The target was a helix-turn-helix domain-containing protein from Rhodobacterales, possibly one domain of a longer chain.

Target sequence: MPKLNRFEWLKAVLQSADLNSSTKAVASALSVQFANDKTGQLNPSLKTLDEFLAGMSLATIKRCLKQLVEFGWLFRSEGRGAGNHTEYDFRAPAKIIPFRPKK

Starting binder, a 92-residue minibinder: SDKADKVIDAAEDLFENSDNPYLEKMKKLAKKLDDNPDSPPFVFLLPFVRMLYILIKEEGYSPDDAIKFVKDFFEALAKTDPGIKAIYKELQ

Modelled complex:
């Protein structure tokens, strides 16, 4: 399992000309605080993101997540388990293959 | 403010029991930027500290190697965001 895969993803996000600084800050939090490298889970609530990001409103966080999804950096799905929590997955736009490597 | 306090607390937790001069740089920077906590340099401080934490505490990097790694990340960001360029210069 690549130990720094989330950081490679984040570096690509930070280099994007299409994303603003607030969106890059949300992506940074997803990568460095909330991604679980052991389980592959990435499912922070909006409240949890707000608490970590200090000074970013829930409305702004929602817009940033939408931008990450729309530009292909994030895949959004329904989670497993009792709560049906929103789950996220790191993706890359077309020049980085988003296909899962599992055979 | 409370936002700057969160950055300072995270930095102190990371460098606990250390005379690392980077701790004082982080605290000084958090206080300097506190007047504009929605600014791009400020909103990246806590993720920056968290990245250092992962590298040092979870990946076994020395503090110097971890700082170099994170500076390379900020350098990439500074190319596309003038506000981040300022924080990159402060973290030299």
């Amino acid at each position: 399992m690549p130990k720094l895969n989330r950081f490679e993803w984040l570096k690509a996000v930070l280099q994007s000309a299409d994303l603003n600084s607030s969106t890059k800050a949300v992506a940074s939090a997803l990568s460095v605080q909330f991604a679980n490298d052991k389980t592959g889970q990435l499912n922070p609530s909006l409240k949890t993101l707000d608490e970590f990001l200090a000074g970013m409103s829930l409305a702004t966080i929602k817009r940033c997540l939408k931008q990450l999804v729309e530009f292909g950096w994030l895949f959004r799905s329904e989670g497993r388990g009792a709560g049906n929590h929103t789950e996220y997955d790191f993706r890359a736009p077309a020049k980085i293959i988003p296909f899962r490597p599992k055979k | 403010s409370d936002k700057a306090d969160k950055v300072i607390d995270a930095a102190e937790d990371l460098f606990e029991n250390s005379d690392n001069p980077y701790l004082e740089k982080m605290k000084k920077l958090a206080k300097k930027l506190d007047d504009n906590p929605d600014s791009p340099p400020f909103v990246f401080l806590l993720p920056f500290v968290r990245m250092l934490y992962i590298l040092i505490k979870e990946e076994g990097y020395s503090p110097d190697d971890a700082i170099k790694f994170v500076k390379d990340f900020f350098e990439a960001l500074a190319k596309t965001d003038p506000g981040i360029k300022a924080i990159y210069k402060e973290l030299q």

Structures and binding outcomes alike were computed, not measured, so experiments might show something different.

### Round 1: R50Y and D81Y

Two replacements were made together: R50Y on the binder's helix 3 and D81Y in a loop. If the binder took on this pair, its engagement with the target was predicted to be severely impaired, and the starting design remained the running best. Arg50 had packed on the target's Val32, Gln33 and Phe52 and hydrogen-bonded to Gln33, while Asp81 had hydrogen-bonded to Ser21. The model could not place the variant reliably, so its new contacts are unknown. Tyrosine lacks arginine's positive charge and aspartate's negative one, which may have cost polar contacts at both sites, but the two effects cannot be separated.

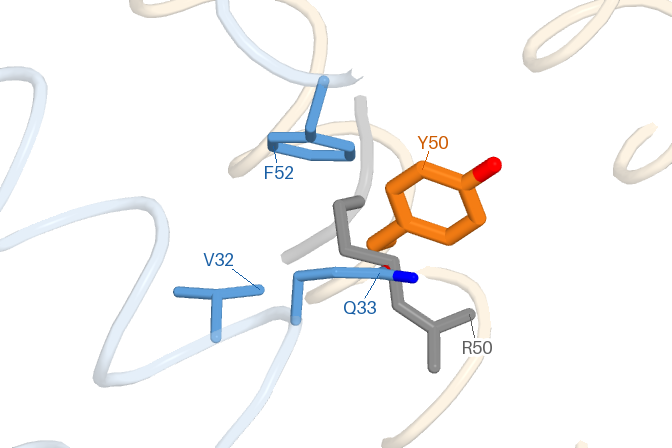
R50Y on the binder, with the target's Val32, Gln33 and Phe52; the old side chain is gray, the new one orange and the target's residues blue. In every panel, a dashed line is a polar contact in that particular model; only those that persist from model to model count as bonds in the text.

### Round 2: K3E and D81P

K3E, on helix 1, was paired with D81P in the loop. What the pair did, basically, was reduce predicted binding, and the starting design was kept. The binder's Lys3 had packed on the target's Ala54, and Asp81 had again supplied the hydrogen bond to Ser21. No dependable placement was obtained for the variant. Proline's side chain cannot form the hydrogen bond that aspartate's did, which may have contributed; the share due to the charge reversal at position 3 remains open.

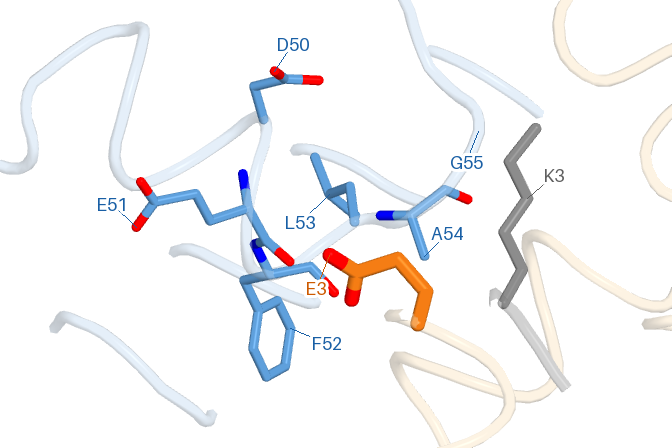
K3E laid onto the earlier design's pose, near the target's Asp50, Glu51, Phe52, Leu53, Ala54 and Gly55.

### Round 3: F69L and F73N

Both replacements fell on helix 4: F69L and F73N. As far as binding the target went, the pair was predicted to be detrimental, and the running best did not change. Phe69 had packed on the target's Phe7, and Phe73 had reached Phe7, Leu10, Lys11 and Leu14. The variant's own contacts could not be modelled with confidence. Asparagine is polar and smaller than phenylalanine, so it was probably a poor substitute among those largely hydrophobic residues, although F69L was not tested apart from it.

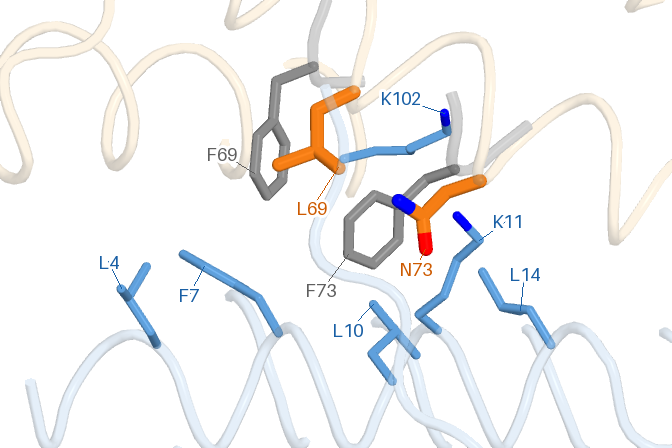
F73N and F69L, with the target's Leu4, Phe7, Leu10, Lys11, Leu14 and Lys102.

### Round 4: K6N and I54N

Asparagine was introduced twice, as K6N on helix 1 and I54N on helix 3. If the binder took on both, its engagement was predicted to be severely impaired, so neither was carried forward. Lys6 had hydrogen-bonded to the backbone of the target's Glu51, and Ile54 had packed on Phe7 and Val32. Once more the variant could not be placed reliably. A polar side chain facing Phe7 and Val32 probably fitted badly, but the loss cannot be divided between the two positions.

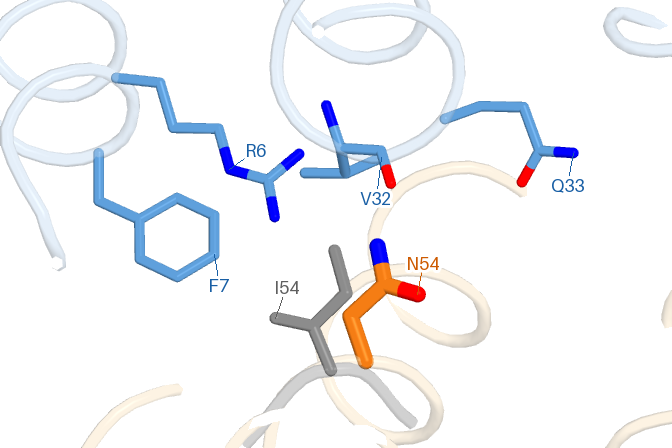
I54N laid onto the earlier design's pose, with the target's Arg6, Phe7, Val32 and Gln33.

### Round 5: I54F and D81E

Position 54 was changed again, to phenylalanine, alongside D81E in the loop. What the pair did, basically, was leave predicted binding about as it was, and the starting design stayed the running best. Phe54 still packed on the target's Phe7 but no longer on Val32, and Glu81 packed on Ser21 without the former hydrogen bond. Arg50 also lost its contacts with Val32 and Gln33. Those losses do not account for an unchanged outcome. Both replacements did preserve general character, one hydrophobic and one negatively charged, which may have helped.

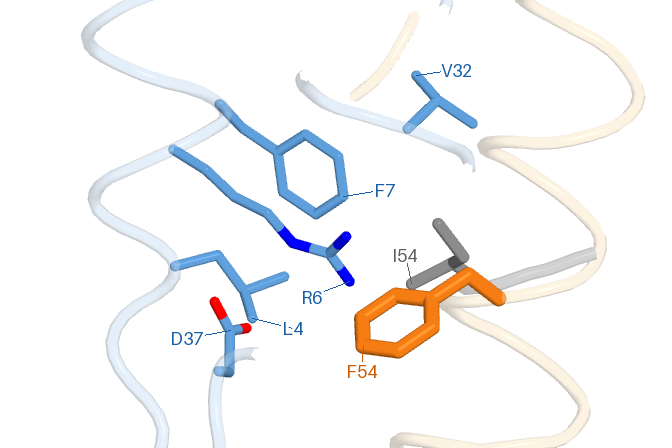
I54F, with the target's Leu4, Arg6, Phe7, Val32 and Asp37.

### Round 6: F69I

F69I was a single replacement on helix 4. As far as binding the target went, it was predicted to be beneficial, and it was carried forward in a new running best. The contacts do not explain why. Phe69 had packed on the target's Phe7, whereas Ile69 made no steady contact with the target, and Thr80 lost its hydrogen bond to the backbone of Leu14.

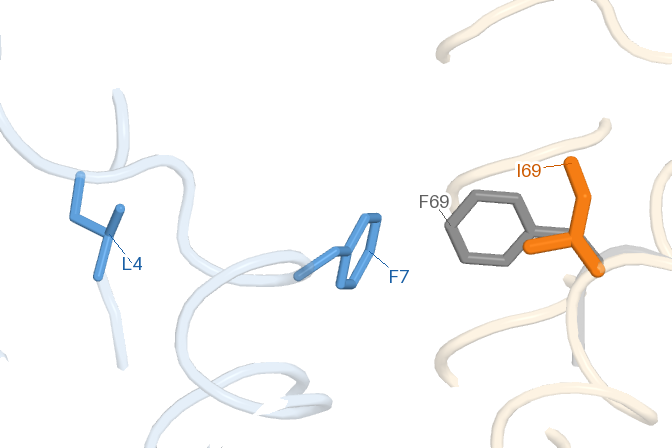
F69I, with the target's Leu4 and Phe7.

### Round 7: P37Y and P47L

Two prolines were replaced: P37Y in a loop and P47L on helix 3. If the binder took on this pair, its engagement was predicted to be severely impaired, and the running best was retained. Pro37 had only grazed the target's Ala54, and Tyr37 made no steady contact. Pro47 had packed on Ser28 and Phe52, whereas Leu47 packed on Leu10 and Val32 in a shifted pose. Ile54 lost Val32, and Phe73 lost Phe7. The larger side chains may have disturbed the original fit, but this round did not show which one mattered.

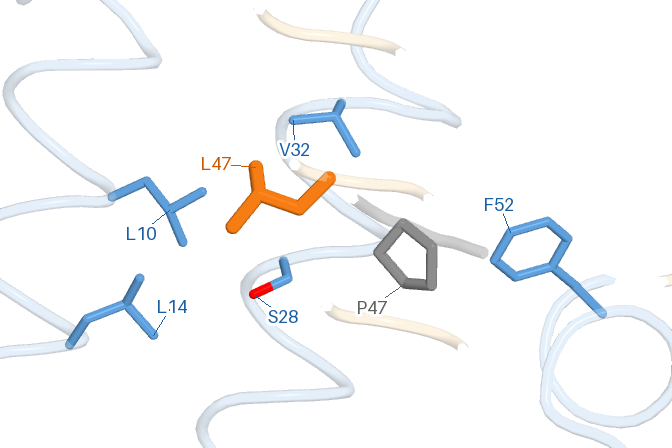
P47L, with the target's Leu10, Leu14, Ser28, Val32 and Phe52.

### Round 8: V43L and A76I

V43L on helix 3 was combined with A76I on helix 4. What the pair did, basically, was boost predicted binding, and both replacements entered the running best. Val43 had lightly touched the target's Ala25, Leu53, Ala54 and Met56; Leu43 packed firmly on Ala25, Leu53 and Met56. Ala76 had made only slight contact with Lys11, Leu14 and Gln15, and Ile76 packed on all three. Larger hydrophobic side chains probably filled space better at one or both positions.

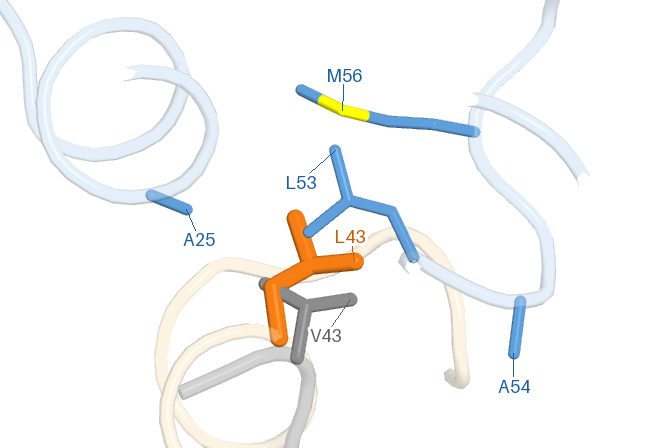
V43L, with the target's Ala25, Leu53, Ala54 and Met56.

### Round 9: A30L

A30L enlarged a side chain on helix 2. As far as binding the target went, it was predicted to be detrimental, and it was dropped. Neither Ala30 nor Leu30 made steady contact with the target, so any effect had to be indirect. Elsewhere, Lys6 lost its hydrogen bond to the backbone of Glu51, and Leu43 lost its packing on Ala25 and Met56. The added bulk may have disturbed the binder's own arrangement.

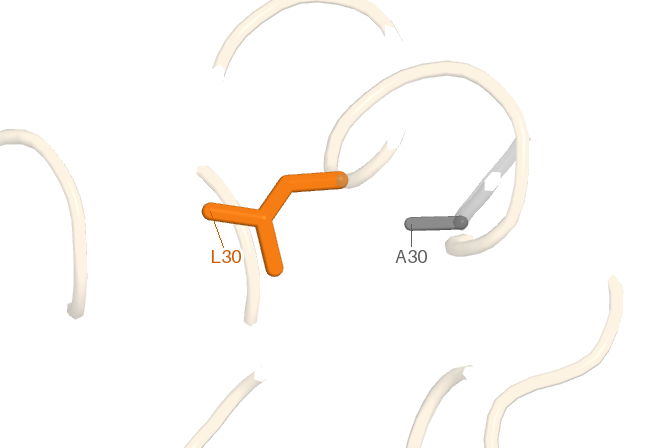
A30L on the binder, with no target residue close enough to be drawn.

### Round 10: P47L

P47L was now tried alone. If the binder took it on, its engagement was predicted to be severely impaired, and Pro47 was kept. Leu47 still packed on the target's Ser28 and Phe52 and added Val32, so its own contacts do not explain the result. Losses appeared elsewhere: Lys3 from Ala54, Lys6 from the backbone of Glu51, and Leu43 from Met56. The bulkier, more flexible leucine may have upset the surrounding fit.

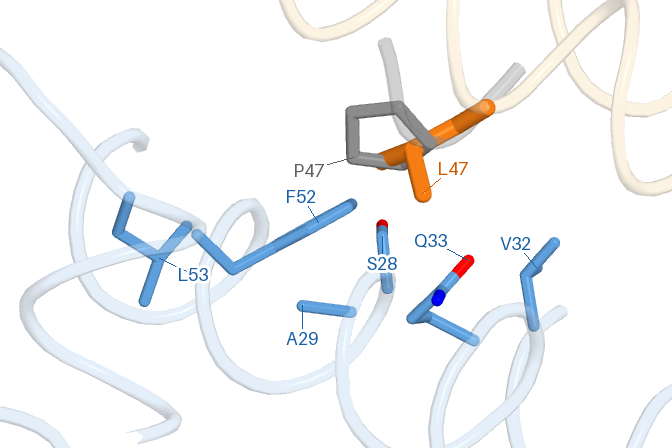
P47L, with the target's Ser28, Ala29, Val32, Gln33, Phe52 and Leu53.

### Round 11: V7A and K25R

V7A on helix 1 was joined by K25R on helix 2. What the pair did, basically, was reduce predicted binding, and the running best stood. Neither position made steady contact with the target before or after. Leu77 gained packing on the target's Lys24, but Lys6 lost its hydrogen bond to the backbone of Glu51 and Leu43 lost Leu53. These distant shifts do not reveal which replacement was responsible.

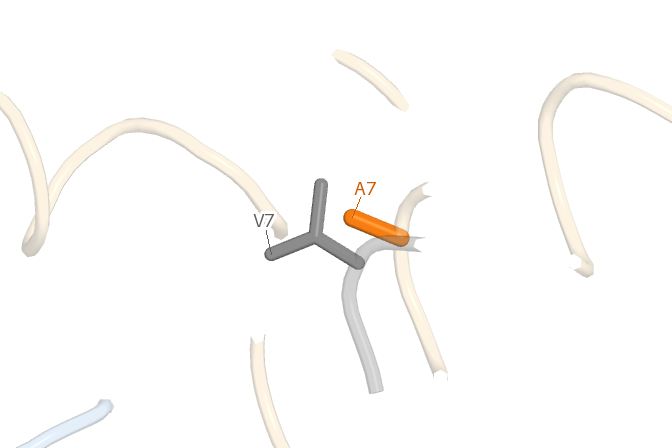
V7A on the binder, with no target residue close enough to be drawn.

### Round 12: P40Y

P40Y placed an aromatic residue on helix 3. As far as binding the target went, it was predicted to be detrimental, and Pro40 was retained. Tyr40 kept the packing on the target's Ser21 and added a hydrogen bond to it, while Lys3 gained one to the backbone of Ala54. Leu43, however, lost Ala25 and Met56. The larger ring may have sacrificed hydrophobic packing for polar contacts.

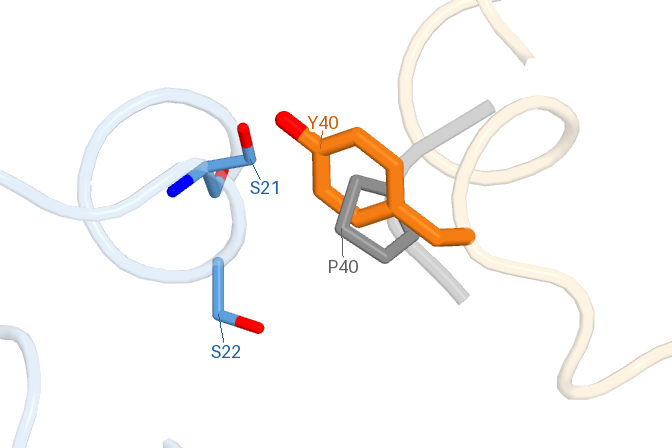
P40Y, with the target's Ser21 and Ser22.

### Round 13: D65N and I87V

D65N on helix 4 was paired with I87V on helix 5. If the binder took on both, its engagement was predicted to be enhanced, and both were carried into a new running best. Asp65 had made no steady contact; Asn65 packed on the target's Lys103 and hydrogen-bonded to the backbone of Lys102 and Lys103. Tyr61 also packed on those lysines and Ile69 on Phe99, although Phe73 lost Phe7. Position 87 touched nothing on the target in either form. Asparagine's neutral, polar side chain plausibly suited the exposed backbone, but I87V was not separated from it.

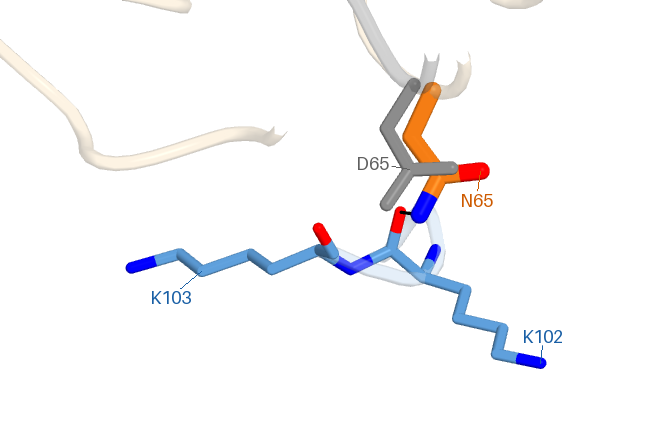
D65N, with the target's Lys102 and Lys103.

### Round 14: F48I

F48I replaced an aromatic residue on helix 3. What it did, basically, was reduce predicted binding, and Phe48 was kept. Phe48 had only brushed the target's Leu14 and Ser28, and Ile48 made no steady contact. Lys6 also lost its hydrogen bond to the backbone of Glu51. The smaller side chain may simply have given up the slight contact that phenylalanine provided.

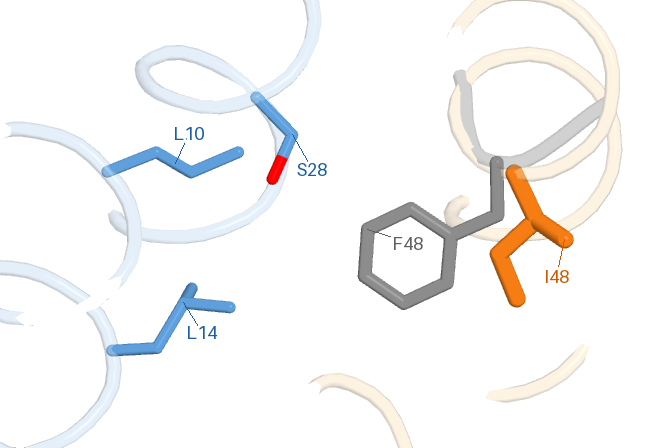
F48I, with the target's Leu10, Leu14 and Ser28.

### Round 15: P47L

P47L was repeated in the improved background. As far as binding the target went, it was predicted to be detrimental, and proline stayed. Leu47 packed on the target's Ser28, Ala29, Val32 and Phe52, more residues than Pro47 had reached. Leu43 gained Phe52, but Pro40 lost Ser21 and Lys6 lost the backbone of Glu51. As before, leucine's extra bulk may have disturbed neighbouring contacts.

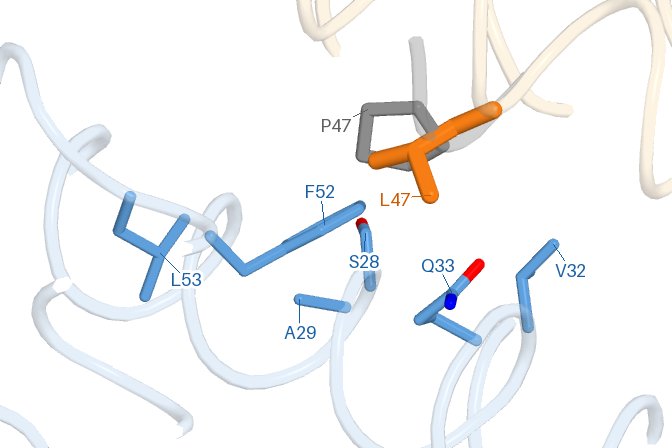
P47L in the later background, with the target's Ser28, Ala29, Val32, Gln33, Phe52 and Leu53.

### Round 16: D38E

D38E lengthened an acidic side chain in a loop. If the binder took it on, its engagement was predicted to be preserved, at about the same level, and the running best was left unchanged. Asp38 had packed on the target's Gly55; Glu38 only skimmed Gly55 and Met56. The retained negative charge may explain why so little changed.

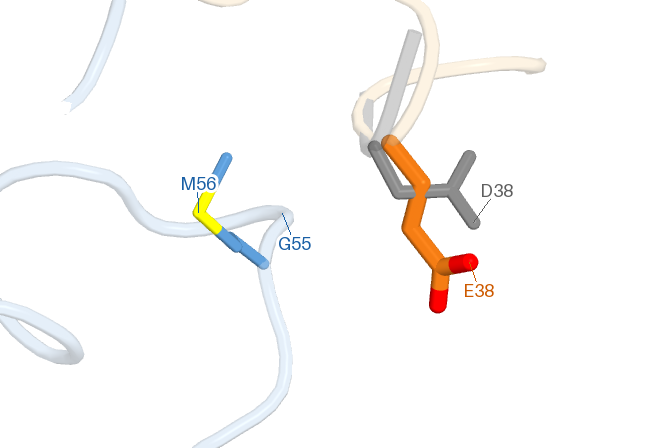
D38E, with the target's Gly55 and Met56.

### The overall best

The design from round 13 finished as the overall best, predicted to bind far better than the start. It carried F69I, V43L, A76I, D65N and I87V.

Final design: SDKADKVIDAAEDLFENSDNPYLEKMKKLAKKLDDNPDSPPFLFLLPFVRMLYILIKEEGYSPDNAIKIVKDFFEILAKTDPGIKAVYKELQ

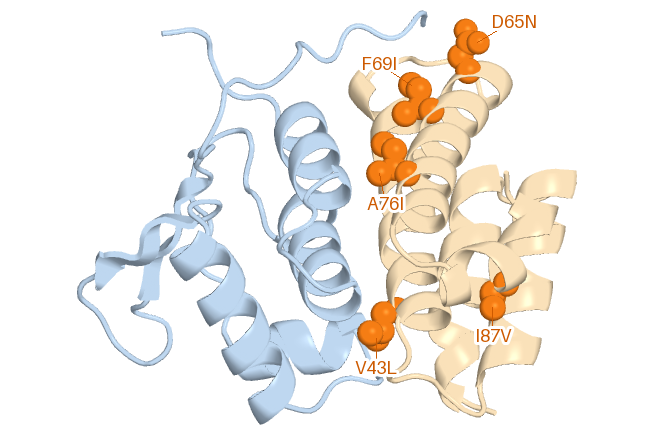
The whole final complex, with the target pale blue, the binder pale orange, and the side chains that differ from the start shown as orange spheres.

### What this target wants from a binder

The predictions favored a hydrophobic face on helix 3. There Leu43, Phe44, Leu46, Met51, Ile54 and Leu55 met target residues such as Phe7, Ala25, Val32 and Phe52. Leucine at 43 and isoleucine at 76 are good choices, though they were tested only together. Position 54 tolerated phenylalanine in one pair, whereas asparagine there belonged to a pair that fared far worse.

Proline at 47 is the clearest lesson: leucine was predicted to be worse both times it was tried alone, despite keeping its contacts. Proline at 40 and phenylalanine at 48 were also favored over the single alternatives tried. On helix 4, isoleucine at 69 was favored over phenylalanine, while a large hydrophobic residue at 73 remains the cautious choice.

Polar side chains appeared useful at the edges. Lys6 reached the backbone of Glu51, Arg50 bonded to Gln33, and Asp81 bonded to Ser21. Asn65 and Tyr61 engaged the target's tail at Lys102 and Lys103, although the gain seen with Asn65 was shared with I87V.

The predictions advise against placing asparagine among the hydrophobic contacts, adding bulk at position 30, or judging a replacement by its own contacts alone.